Client: My target is an AraC effector-binding domain-containing protein from Cellulomonas, possibly just one domain of it. The site is mostly loops, bordered by helix and strand residues.

Target: MVRTTVVPVVVDRPAVPYVGITASVTPGTFARAAGGFPELFAWLTAHSLHPAGPPFFRYDVVDPERGMVVEAGVPLSEAVHWTDGGVVTGVLPAGRYAVTSHVGPPDELVQVTAGMQAWAAAEGLRFDRWDTPEGEAWGCRLELQLTDPLVEPEMARWETQLALRLADDEPAAGTGGDLGDTGLL

Starting nanobody: QLQLVESGGGLVQAGGSLRLSCTASGFALYMGWFRQGPGKEREFVASIYRYFGITYYADSVKGRFTISRDNAKNTLYLQMNSLKSEDTAVYYCAARGPGGYNKGPLSTDDNYWGKGTRVTVSS

Modelled complex:
């Protein structure tokens, strides 16, 4: 089957408040992250809150061999100042994001992400990420679930949007020193 | 552009049942039913969030009405049981359009609308 991946684009996004449930998972136990959604939606209903967009996974730390810290999250129209239970509040940070969409099974998303990273490098763009002893930390790395798996059992038809925050711009070497040699480059 | 076509309205006696249908050309984050009674503003009845089977109901219809959808047919349903004269209205199928996601399931803003189907509940 031919899979469809949209060419990445850079978009500016505002800060977006959300609520979520965090899980530490491996690729083999990723269902534990998805298992946070029933509790999250029950919490939303109990507090008369409703989603302002598709559900998402936010990847906070990624180590392909040891595991990942992943949030199951739902965006809101306004920030929530107080939560309880396992539900936490957060903000998807404002900034520039590399965005693409992919139609295909979730196991293809590793290759799609690698393609986005290669594309960004070719465009001279850097992601908002850094190395830690626990793995690669990301400022905001999202998989938005555009297809409900309860509605569409055929994974080849699932659509996922990837949104990866780019590093804030820094002056290029020489542009900040257009007044001559600064020695800070 | 989402296209919405309602059917199933009619005359029914109080205590009776009726099932409304809405065939849609696609899906939106929220799809649902609103109604407008004589001399009243359009009011929320029921809505379904696109994911996880999450539904919302107006207090006046909870326990009597059930919203559902058939994804193979792109069809949204409203099963109305234990109908009351107060349920008499034109019922509109609605789908949340682009830019309206932050308005929640109860809002009339930023919806695509069907033409409506009349439900009359006689005593």
């Amino acid at each position: 089957m031919v899979r469809t991946t949209v060419v990445p684009v850079v978009v500016d996004r505002p800060a977006v408040p959300y609520v979520g449930i965090t899980a530490s998972v491996t690729p083999g136990t990723f269902a534990r992250a998805a298992g946070g959604f029933p509790e999250l939606f029950a919490w939303l209903t109990a507090h008369s809150l409703h989603p302002a967009g598709p559900p998402f996974f936010r990847y906070d730390v990624v180590d392909p061999e040891r595991g990942m810290v992943v949030e199951a999250g739902v965006p809101l129209s306004e920030a929530v100042h107080w939560t309880d239970g396992g539900v936490v509040t957060g903000v998807l940070p404002a900034g520039r994001y590399a965005v693409t969409s992919h139609v295909g099974p979730p196991d293809e998303l590793v290759q799609v992400t690698a393609g986005m990273q290669a594309w960004a490098a070719a465009e001279g763009l850097r992601f908002d990420r850094w190395d830690t002893p626990e793995g690669e930390a990301w400022g905001c790395r999202l998989e938005l679930q555009l297809t409900d798996p309860l509605v569409e059992p055929e994974m080849a038809r699932w659509e996922t949007q990837l949104a990866l925050r780019l590093a804030d711009d820094e002056p290029a070497a020489g542009t900040g020193g257009d007044l001559g040699d600064t020695g800070l480059l | 552009q989402l296209q919405l076509v309602e059917s199933g309205g009619g005359l029914v006696q109080a205590g009776g049942s009726l099932r409304l249908s809405c065939t849609a050309s696609g899906f939106a984050l929220y799809m649902g039913w609103f109604r407008q009674g004589p001399g009243k503003e359009r009011e929320f009845v029921a809505s379904i969030y696109r994911y996880f089977g999450i539904t919302y109901y107006a207090d006046s219809v909870k326990g009597r009405f059930t919203i559902s959808r058939d994804n193979a047919k792109n069809t949204l349903y409203l099963q109305m049981n234990s109908l009351k004269s107060e349920d008499t209205a034109v019922y509109y199928c609605a789908a949340r359009g682009p830019g309206g996601y932050n308005k929640g399931p109860l809002s009339t803003d930023d919806n695509y609308w069907g033409k409506g189907t009349r439900v009359t509940v006689s005593s």

How do they meet?

Consultant: Numbering sequentially along each chain, binder Y30, Y49, R50 and Y51 hydrogen-bond to the target's backbone, while binder F52 lies against target F37 and F41. All structures and outcomes here are computed, not measured.

Client: The first trial is Y49→M + R50→L + Y51→I. Y49 bonds to the backbone of target G53, R50 to L146, and Y51 to Q145 and L146. Does this weaken or strengthen binding?

Consultant: It greatly weakens predicted binding, and no reliable pose emerges. Losing both tyrosines' hydrogen bonds may be responsible, but the mutations can't be separated.

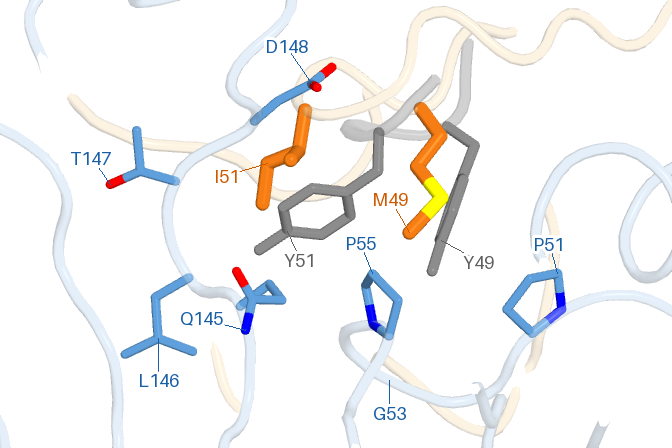
Y51→I and Y49→M overlaid on the earlier pose near target G53, Q145 and L146, with old side chains gray, new ones orange and target residues blue. Only one of the repeated predictions is pictured each time, with dashes for its possible hydrogen bonds; the text goes by what most predictions agree on, which may be fewer bonds.

Client: Next is Y30→L + Y51→M + F52→G. Y30 bonds to target P51, Y51 rests on P54 and P55, and F52 on F37 and F41. Is it worth synthesizing for tighter binding?

Consultant: No, it is predicted to bind far worse. The binder has no convincing placement, plausibly because three aromatic rings leave the interface together.

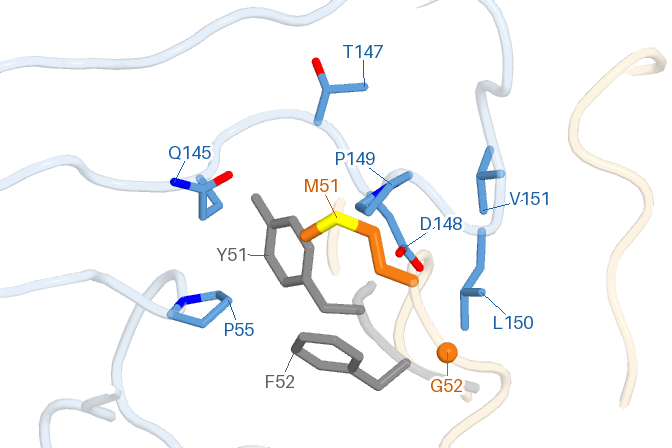
Y51→M and F52→G overlaid on the earlier pose near target P55, Q145 and D148.

Client: Y30→I + R50→S + P105→S changes residues touching target P51, L146 and H50, respectively. Does it impair binding?

Consultant: Yes, predicted binding is severely impaired. The new contacts are uncertain, though disturbing two contacts on the target's H50–P51 stretch could contribute.

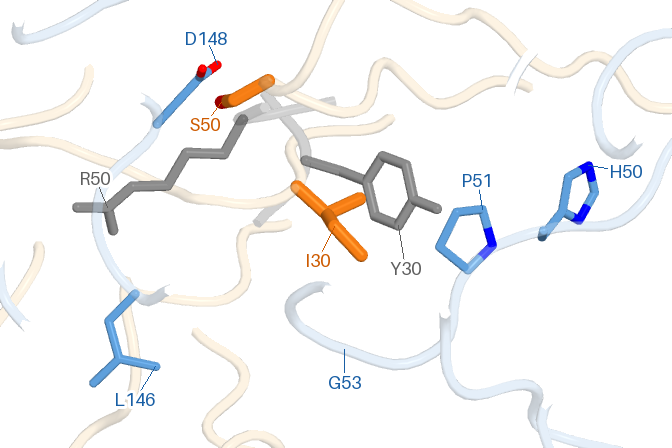
Y30→I and R50→S with target H50, P51 and L146.

Client: G100→F replaces a glycine with no consistent target contact. Is binding weaker or stronger?

Consultant: Stronger in the prediction, so this becomes the parent sequence. F100 only grazes target A52, but the pose shifts and binder L29 gains contact with target P54. The benefit may come from that repositioning more than from the ring's own contact.

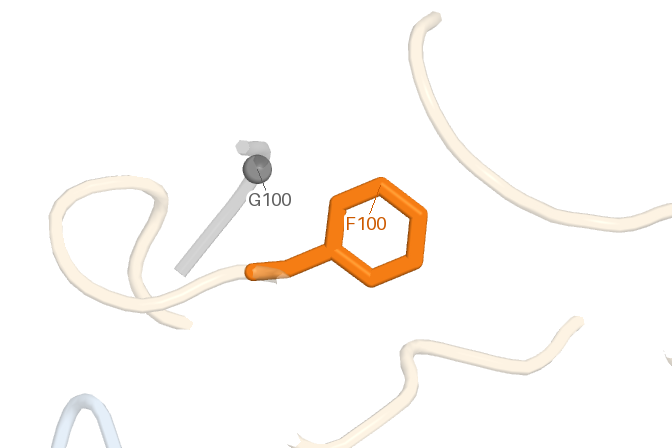
G100→F with the old binder overlaid on the new pose and no target residue close enough to draw.

Client: Binder G53 also lacks a consistent contact. Is G53→S worth making?

Consultant: No, it is expected to bind worse than the parent sequence. Serine finds no lasting partner either, so contacts don't explain this. Perhaps the loop needs a backbone shape that glycine adopts more easily.

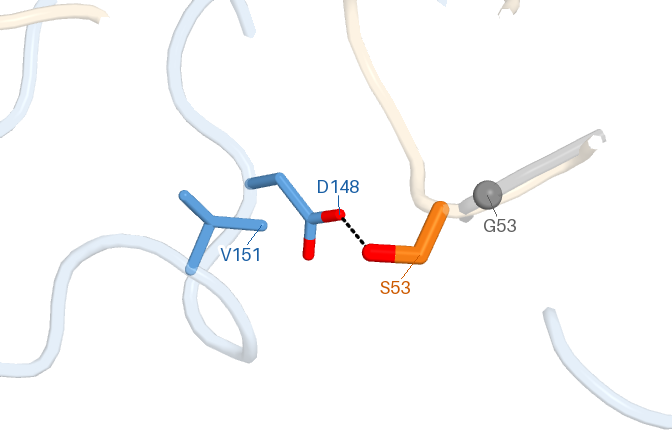
Binder G53→S with target D148 and V151.

Client: In F52→P + I54→S + R96→G, F52 touches target F37, F41 and L150, I54 touches F41, and R96 has no regular partner. Does binding suffer?

Consultant: Yes, heavily, by prediction, and the pose is unresolved. Proline lacks a backbone NH and serine is small and polar, so F52's backbone bond to target D148 and the cover over target F41 may both be compromised.

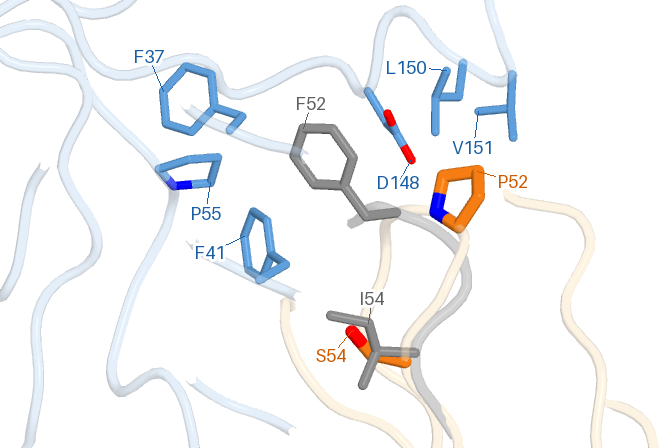
F52→P and I54→S overlaid on the earlier pose near target F37, F41 and D148.

Client: Consider R50→T + F52→W + P105→L. R50 now just brushes target L146 and D148, F52 meets the target's phenylalanines, and P105 rests on target H50. Which way does binding move?

Consultant: Sharply down in the model, with no dependable pose. Tryptophan might be too bulky here, but either accompanying mutation could also be responsible.

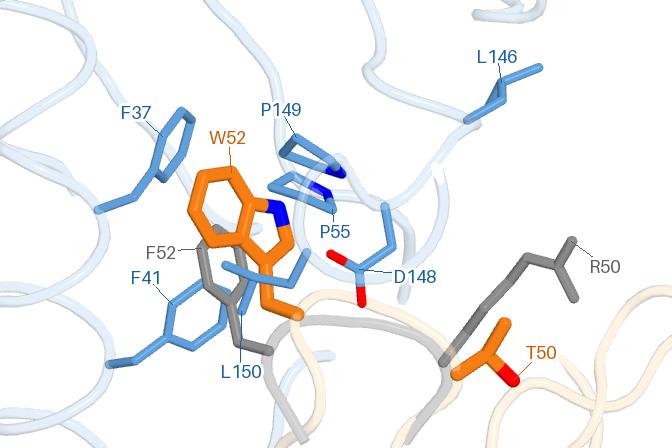
F52→W and R50→T with target F37, F41 and L146.

Client: What about Y51→V + G104→H + P105→S? Y51 bonds to target Q145 and L146, G104 skims P51 and A52, and P105 meets H50. Does it merit synthesis?

Consultant: No, its computed binding is much poorer, and its placement is uncertain. Valine has neither tyrosine's reach nor its hydroxyl, which is one possible cause.

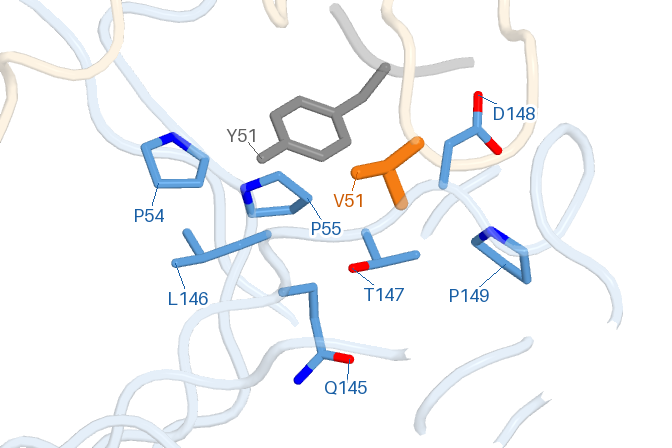
Y51→V with target P54, P55, Q145 and L146.

Client: F52→L alone replaces the ring against target F37, F41 and L150. Does that impair binding?

Consultant: Yes, predicted binding falls steeply, leaving no trustworthy pose. Leucine is also hydrophobic, so this patch seems to need more than oiliness, probably a flat ring to meet the target's own rings.

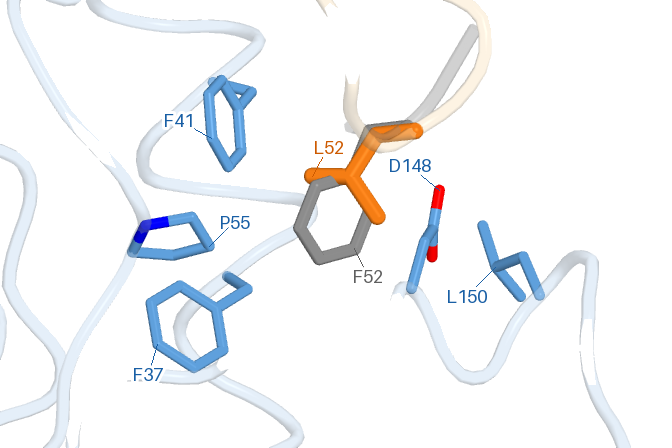
F52→L with target F37, F41 and L150.

Client: Y51→I + F52→I + N102→T changes two rings flanking target D148, plus an asparagine lightly touching target residues including A52 and S77. Weaker or stronger?

Consultant: Far weaker, as modelled, with no clear arrangement. Branched isoleucines probably substitute poorly for the rings, and the threonine's own effect is unknown.

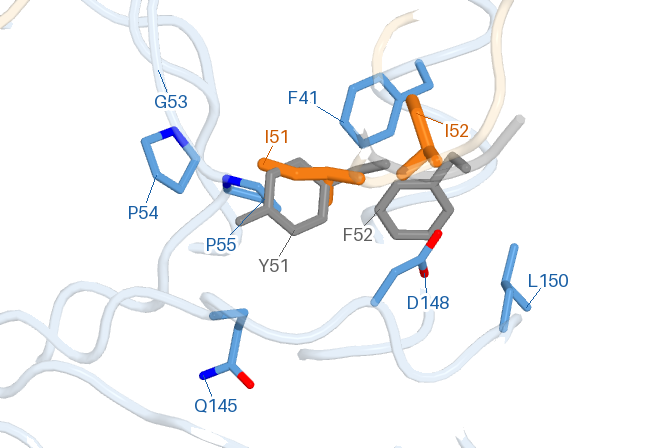
Y51→I and F52→I overlaid on the earlier pose near target F41, P55 and Q145.

Client: In F27→T + Y49→F + Y51→T, F27 grazes target L146, while both tyrosines bond to target backbone. Should I make it for tighter binding?

Consultant: No, expect much worse binding from the prediction. No pose is credible. Phenylalanine lacks the hydroxyl and threonine holds its own on a much shorter side chain, so both positions may lose their bonds.

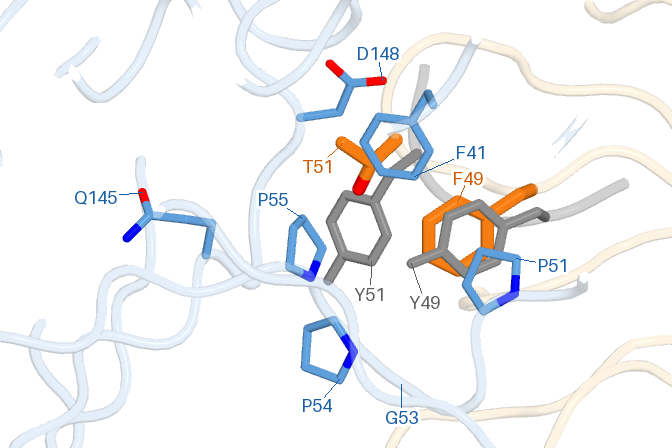
Y51→T and Y49→F with target F41, G53 and Q145.

Client: Take N102→S + K103→D + D109→E. N102 loosely touches target A52 and nearby residues, K103 brushes S77, and D109 has no stable contact. Is binding impaired?

Consultant: No, predicted binding improves, and this becomes the parent sequence, retaining F100. In a shifted pose, S102 forms a backbone-to-backbone hydrogen bond with target A52. D103 still brushes target S77, and E109 remains unengaged. Binder Y30 gains target H50 and binder F100 gains target L146, while binder L29 loses target P54. The smaller serine may let the loop settle closer, but no mutation can be credited individually.

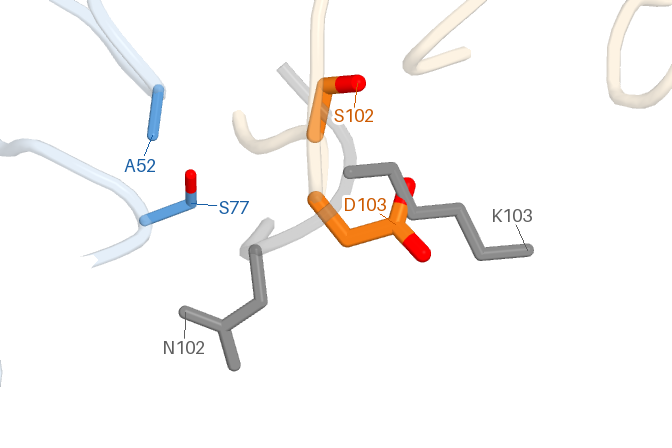
N102→S and K103→D near target A52 and S77, with the old binder overlaid on the new pose.

Client: P105→Y replaces the proline against target H50. Does it weaken or strengthen binding?

Consultant: It weakens modelled binding considerably. Y105 holds no steady contact, and the pose moves. Binder R50 regains its bond to target L146, but binder Y30, Y101 and S102 lose target H50, G53 and A52, respectively. Compact, rigid proline probably helps position this loop.

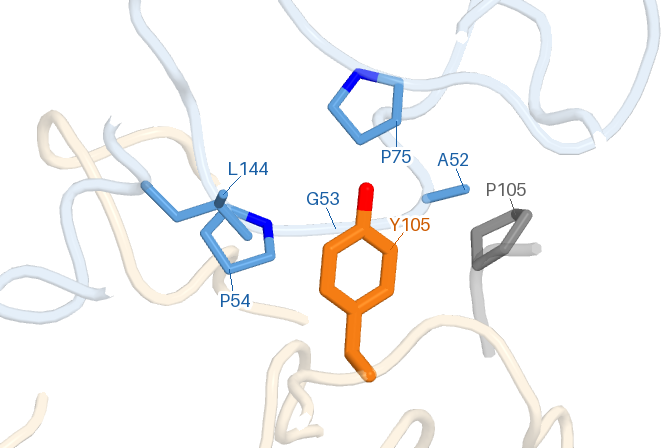
P105→Y with target A52, G53 and P54, the old binder overlaid on the new pose.

Client: Y30→G removes the side chain that lies against target H50 and bonds to the P51 backbone. Is it worth synthesizing?

Consultant: No, predicted binding is far worse, without a settled pose. Glycine can supply neither interaction and may also loosen the loop.

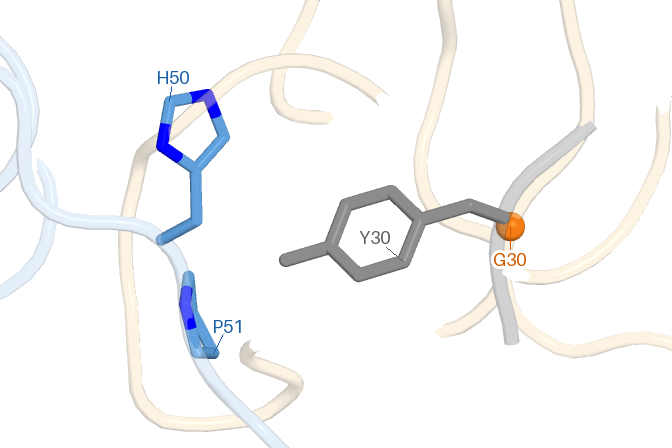
Y30→G overlaid on the earlier pose near target H50 and P51.

Client: Y30→F removes only the hydroxyl from that residue beside target H50 and P51. Does it hurt binding?

Consultant: Yes, badly, according to the prediction. F30 still sits against both residues, but the hydrogen bond is gone, and binder N71 loses target V151. This suggests the hydroxyl matters even when the ring stays in contact.

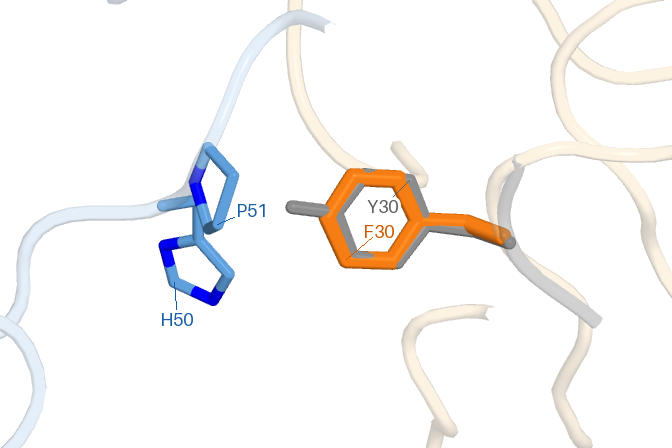
Y30→F with target H50 and P51.

Client: D103→Y changes a residue in only glancing contact with target S77. Does binding weaken or strengthen?

Consultant: It is predicted to weaken greatly, with no reliable pose. That faint contact doesn't explain the loss. Both lysine and aspartate are accommodated here, so a bulky ring may be more of a problem than any particular charge.

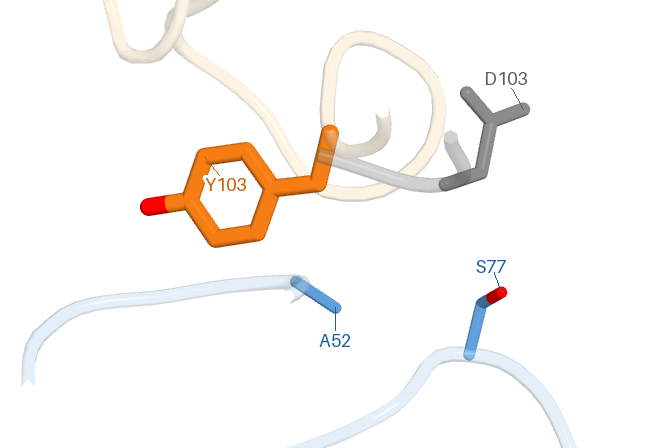
D103→Y overlaid on the earlier pose near target A52 and S77.

Client: Which design is best overall?

Consultant: The one carrying G100→F + N102→S + K103→D + D109→E. Its predicted binding is far better than the starting nanobody's, with moderate confidence in the modelled interface.

Final sequence: QLQLVESGGGLVQAGGSLRLSCTASGFALYMGWFRQGPGKEREFVASIYRYFGITYYADSVKGRFTISRDNAKNTLYLQMNSLKSEDTAVYYCAARGPGFYSDGPLSTEDNYWGKGTRVTVSS

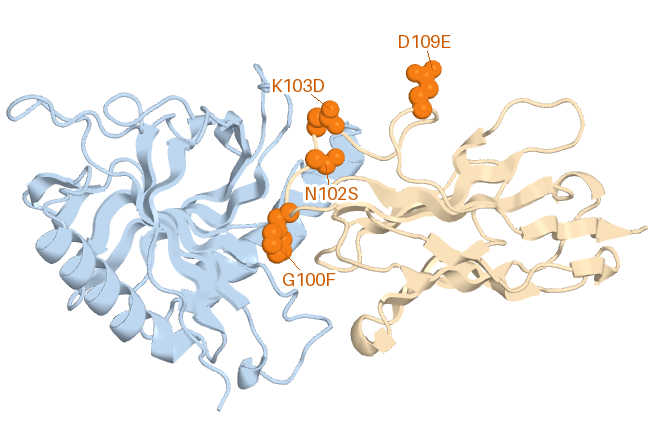
The whole final complex, with the target pale blue, the binder pale orange and side chains that differ from the start as orange spheres.

Client: So what does this target want from a binder?

Consultant: The predictions favor tyrosines that lie against its loops and hydrogen-bond to their backbone: binder Y30 to target P51, Y49 to G53, and Y51 to Q145 and L146. Only Y30 is tested alone among these. They also favor phenylalanine at binder position 52, facing target F37, F41 and L150, with binder I54 alongside.

In the binder's long loop, the favored design sets F100 and Y101 against target P54 and nearby leucines, brings the backbone of a small S102 to target A52, and keeps P105 on target H50.

On the binder, the predictions argue against dropping the Y30 hydroxyl, trading interface rings for aliphatic side chains, replacing G53 with serine, or putting tyrosine at 103 or 105.